# Minibinder replacements against a Sharpea esterase

The target was an esterase from Sharpea, possibly one domain of a larger protein. Its binding site consisted mostly of loops, with a mix of aromatic and charged side chains.

Target sequence: METIKNRQCFIHGKKQAKYLLIQPIDEHDLDAMEEEIETINKTTSDYLLVGILVNDWQRELSPWYMPALFGNEDFQGGADVFYQEVKEVVEEIKVLYDMHDAHVIIGGYSLAGLFALYAGYQDAYDGIVGASPSVWFKDFLSYTQTHPIKTQYVYLSLGDKEEKARNKTMASVGDCLRTYEAYLREHTHCILEMNPGNHFKDTGIRVGKGFSWIIKSLDHA

Starting minibinder, 65 residues: MPDFEDLLKQGRTALYMMVKSFGFKVDEDKVFERIKKALKEVDSDDEDLVAFKVEDILKEALKEQ

All structures and outcomes here were computed, and none was tested experimentally.

At the start, binder helix 1 gathered T13, A14, M17 and M18 around target F200, while binder K20 paired with target D26 and binder F22 lay against target F70 and M170. The following binder loop made backbone hydrogen bonds with target N72 and E73. Binder helix 3 supplied salt bridges to target R166 and K201.

Each mutant was compared with its parent, the best design up to that point.

## 1. L62I

L62I improved predicted binding, and the mutant became the parent. At this position in binder helix 3, leucine and isoleucine both rested against target G71 and N72. Branching closer to the backbone may have fitted that loop better, although the unchanged partners offered no clear explanation.

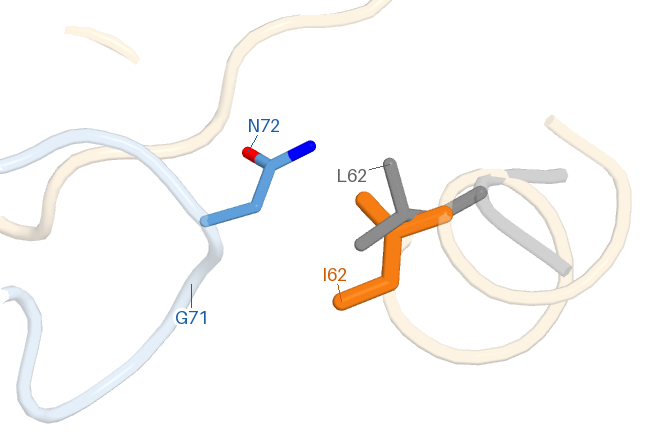
L62I beside target G71 and N72, with the old side chain in gray, the new one in orange and target residues in blue. These views use one predicted model apiece and draw its polar contacts as dashes; the text follows the consensus of the predictions, so the two can differ.

## 2. K20V

K20V was disfavored by the calculation and was dropped. The lysine in binder helix 1 had lain against target D26 and W57 and formed salt bridges with D26 and D29. Valine kept only the W57 contact. A short, uncharged side chain cannot pair with carboxylates, which probably accounted for the decline, though binder E47 and I62 also lost contacts.

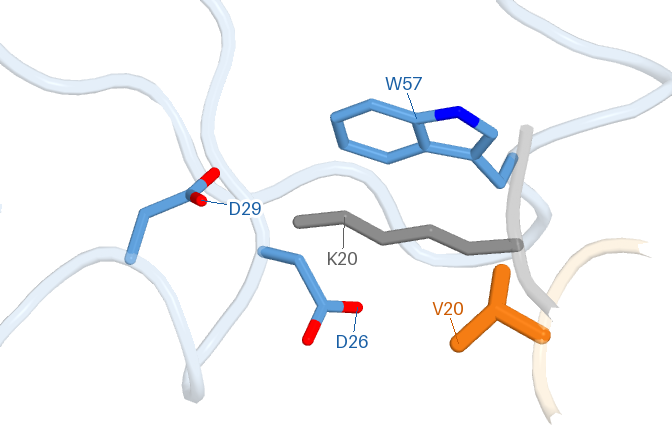
K20V with target D26, D29 and W57.

## 3. E47D/Q65S

Predicted affinity decreased with E47D/Q65S, so the parent stayed. In binder helix 3, E47 had contacted target G197 and N198 and formed a salt bridge with K201; D47 made only a hydrogen bond from its backbone to N198. At the binder's C-terminus, serine lost the glutamine's faint contact with target N72.

The binder also shifted, gaining salt bridges through its D6 and K9 but losing the one between its K20 and target D29. Aspartate may have been too short for position 47, but this mutant did not separate the replacements.

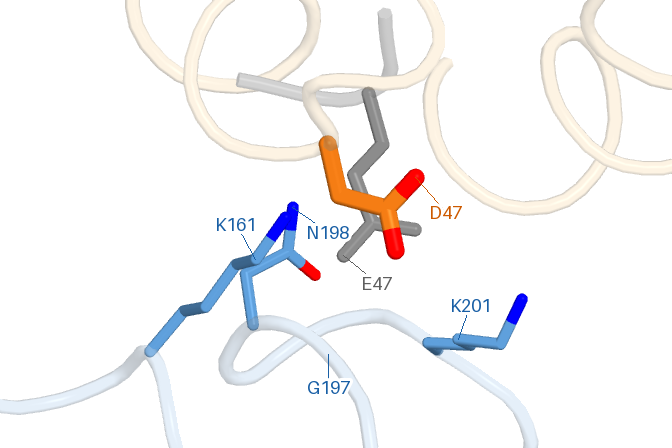
E47D with target K161, G197, N198 and K201.

## 4. E55L

E55L was predicted to be harmful and was not kept. The glutamate in binder helix 3 had formed a salt bridge with target R166, whereas leucine only grazed target F70 and R166. So little nonpolar contact apparently could not replace the charge pair, even with a new salt bridge between binder E47 and target K161.

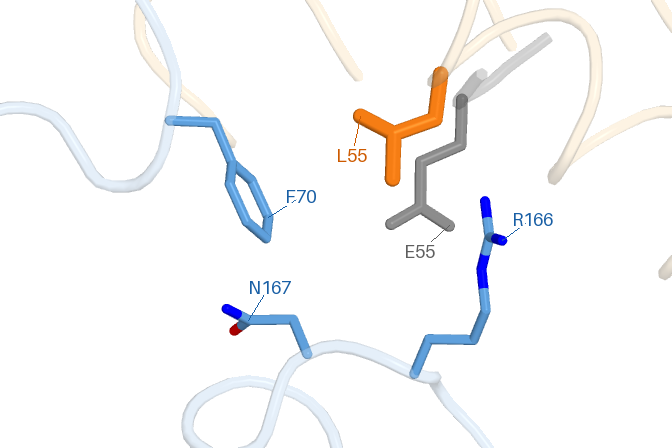
E55L near target F70, R166 and N167.

## 5. F22Y/E47Y

The F22Y/E47Y mutant was predicted to bind worse and was set aside. In binder helix 1, Y22 still met target F70 and M170, but lacked the phenylalanine's contact with F200 and backbone hydrogen bond with G71. Binder Y47 merely brushed target N198, giving up the hydrogen bond there and the salt bridge to K201. A hydroxyl in a nonpolar patch, the missing negative charge, or both could have been responsible.

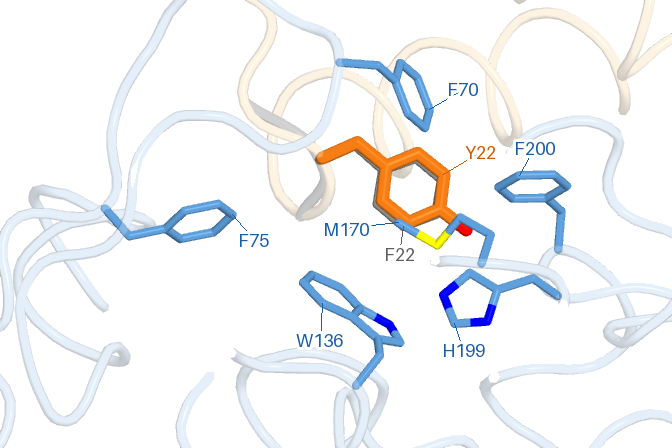
F22Y among target F70, F75, W136, M170, H199 and F200.

## 6. A51L

A51L reduced predicted binding, and alanine was retained. Both side chains reached from binder helix 3 to target F200, but in the mutant, binder E47 lost its packing against target N198 and its hydrogen bond to that residue's backbone. The bulkier leucine may have displaced E47, one helical turn away, without finding a new partner of its own.

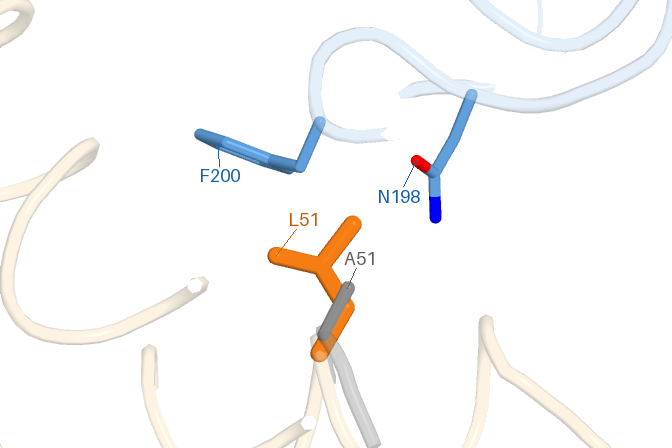
A51L beside target N198 and F200.

## 7. Y16F

Predicted affinity decreased sharply with Y16F, which was discarded. The tyrosine in binder helix 1 had leaned on target H28; with phenylalanine, the binder could not be placed reliably on the target. The replacement removed only a hydroxyl, and since no hydrogen bond from that group to the target had appeared, the contacts did not explain so large an effect.

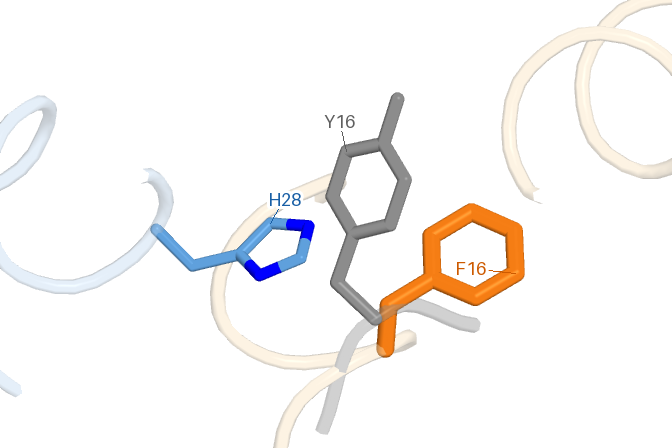
Y16F with target H28.

## 8. Y16N/I62N

Y16N/I62N left predicted binding essentially unchanged, and the parent was kept. Binder N16 preserved the contact with target H28, while binder N62 only skimmed target G71 and N72. Elsewhere, binder F22 gained a backbone hydrogen bond with target L69, and binder K20 lost its salt bridge to target D29, among other changes that may have balanced out. An aromatic ring at position 16 was evidently dispensable, at least in this pairing.

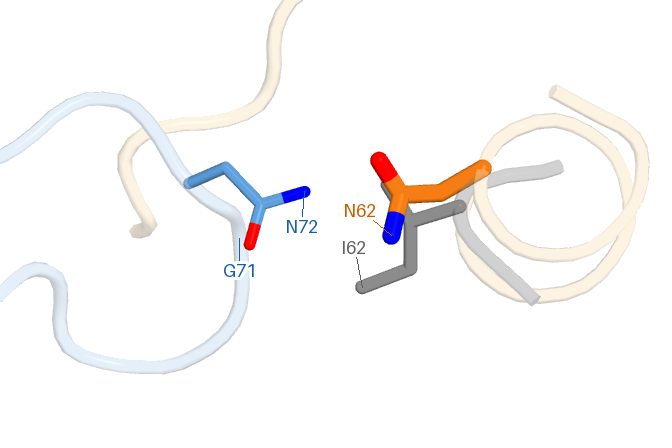
I62N next to target G71 and N72.

## 9. A14V

The calculation favored A14V, which was carried forward with L62I. Like alanine, the valine in binder helix 1 sat against target F200. New contacts appeared nearby: binder M17 reached target H199, binder M18 reached target M170, and binder S21 hydrogen-bonded to the backbone of target L111. A little more nonpolar bulk against the aromatic ring may have seated the helix more snugly.

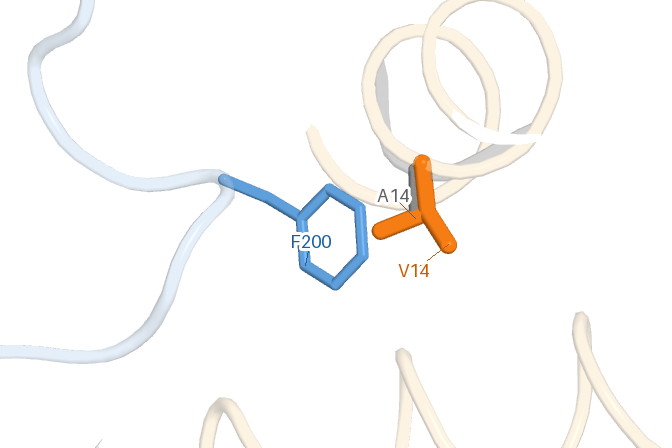
A14V beside target F200.

## 10. K25Y

K25Y was strongly disfavored by the calculation and went no further. This binder loop position kept its backbone hydrogen bond to target N72, but tyrosine lost the lysine's contact with target E73. Binder T13 also left target F200, and the M18 and S21 contacts that had come with A14V disappeared. A flexible, positive side chain plausibly suited the acidic neighbor better than a bulky ring did.

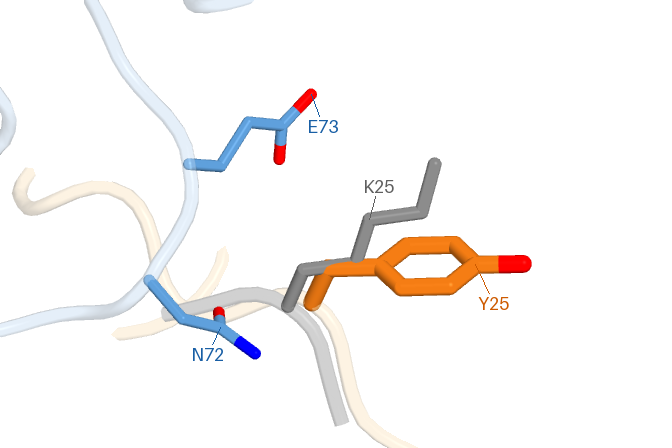
K25Y with target N72 and E73.

## 11. K53L

Predicted binding was reduced by K53L, so the parent stood. Neither residue at this position in binder helix 3 made lasting contact with the target, yet binder T13, M17 and M18 lost their respective contacts with target F200, H199 and M170. The effect was presumably indirect, perhaps through the binder's own fold, and the contacts did not reveal its cause.

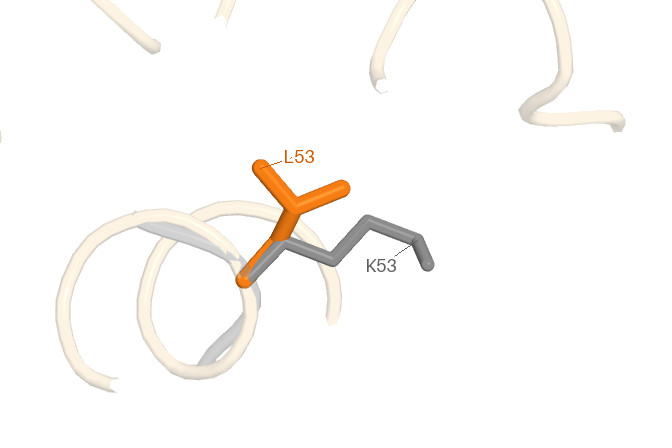
K53L, with no target residue near enough to be drawn.

## 12. K25G

The K25G mutant was predicted to bind worse and was not adopted. Glycine preserved the binder loop's backbone hydrogen bond to target N72 but had no side chain to lay against E73. Binder helix 1 gained some contacts while losing others, including that of T13 with target F200. Tyrosine and glycine both gave up E73 and both fared worse, suggesting that the lysine side chain itself mattered.

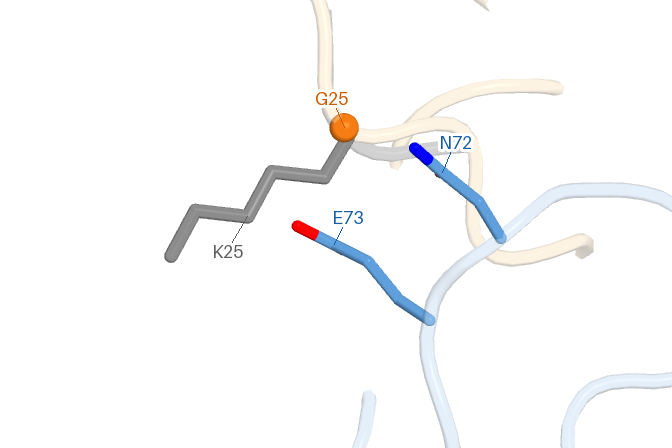
K25G with target N72 and E73.

## 13. L15F/M17V

Predicted affinity increased with L15F/M17V, and both helix 1 replacements entered the parent. Binder position 15 had no consistent target partner before or after. Binder M17 had touched target Y109, H199 and F200, whereas valine touched only F200. Binder S21 gained packing against target L111, and binder K20 lost its salt bridge to target D29.

The compact valine may have let the helix settle closer, or the phenylalanine may have improved the binder's internal packing. Neither was tested alone, so the gain belonged to the pair.

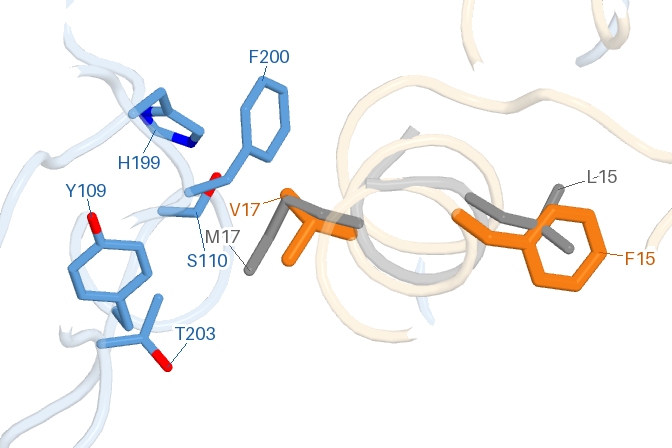
L15F/M17V with target Y109, S110, H199, F200 and T203.

## 14. Q65S

Q65S alone was predicted to be harmless, but brought no clear gain and was not kept. The binder's terminal glutamine had made only glancing contact with target N72, and serine had no regular partner. This pointed to E47D as the likelier cause of the decline in mutant 3, although the parent had changed since then.

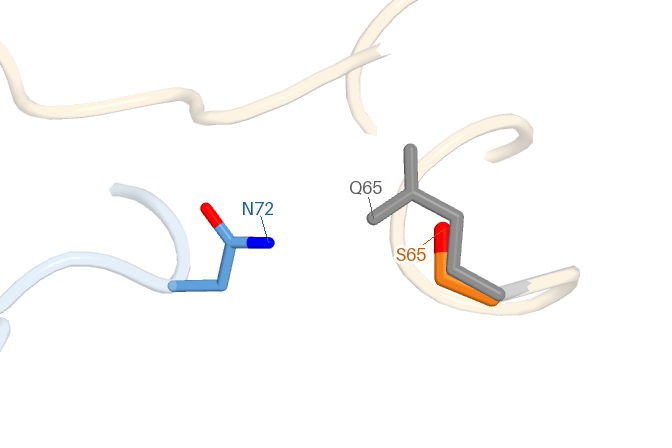
Q65S near target N72.

## 15. F52L

With F52L, predicted binding stayed about the same, and the parent kept its phenylalanine. Both residues extended from binder helix 3 to lie against target R166. The arginine apparently accepted an aliphatic neighbor about as well as an aromatic one.

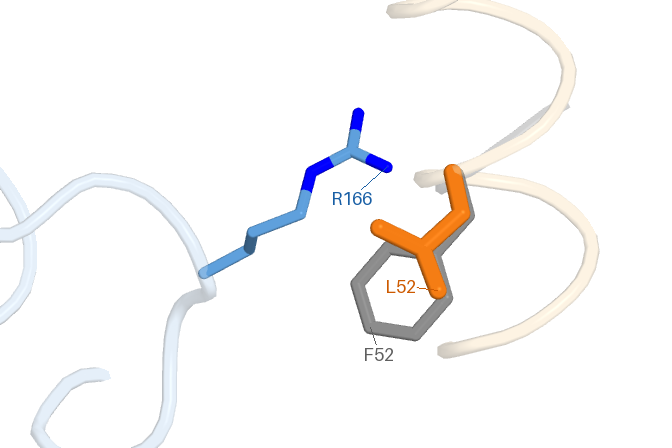
F52L beside target R166.

## 16. T13F/Y16N

T13F/Y16N was predicted to be harmful and was dropped. In binder helix 1, F13 kept the threonine's contact with target F200 and added T203, while binder N16 still met target H28. Farther along, binder M18 and S21 lost their packing against target M170 and L111, respectively. The large ring may have pushed the helix out of place. Y16N had been tolerated alongside I62N, but on an earlier parent, so it could also have contributed.

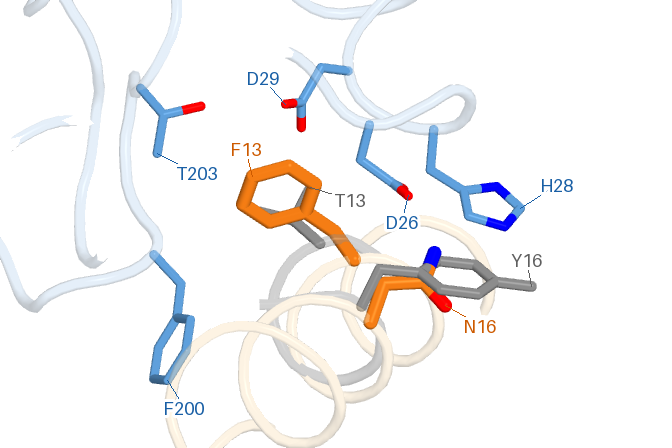
T13F/Y16N with target D26, H28, D29, F200 and T203.

## The resulting design

The best design was mutant 13, carrying A14V/L15F/M17V/I62 with the isoleucine inherited from L62I. It was predicted to bind far better than the starting design, and its interface was modelled with confidence.

Final sequence: MPDFEDLLKQGRTVFYVMVKSFGFKVDEDKVFERIKKALKEVDSDDEDLVAFKVEDILKEAIKEQ

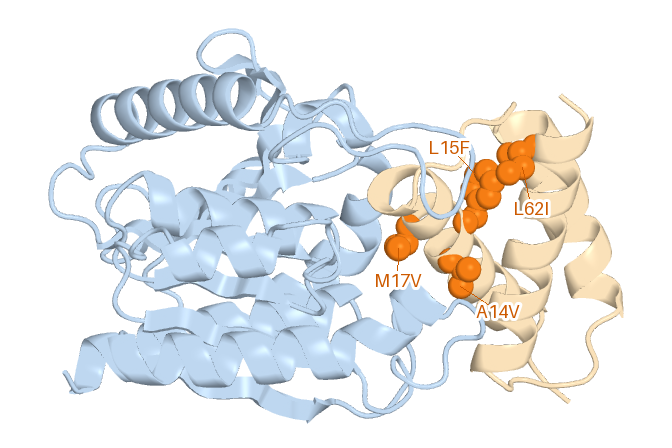
The whole final complex, with the target in pale blue, the binder in pale orange and side chains that differ from the start as orange spheres.

## What the predictions favored

Around target F200, the predictions favored mostly compact binder side chains: T13, V14, V17 and A51, alongside M18. Binder F22 occupied the patch formed by target F70, W136, M170 and H199, and binder S21 hydrogen-bonded to target S110 and L111. The binder loop followed target G71 to E73, with lysine preferred at binder position 25 and isoleucine favored over leucine at 62.

Around this core, the calculation favored complementary charges: binder K20 for target D26, binder E47 for target K161 and K201, and binder E55 for target R166. Binder positions 52 and 65 tolerated the replacements tried.

The predictions argued against removing those charges, adding large side chains beside target F200, or replacing binder K25 with tyrosine or glycine. They also argued against Y16F and K53L in the binder, two replacements whose cost could not have been read from their direct contacts.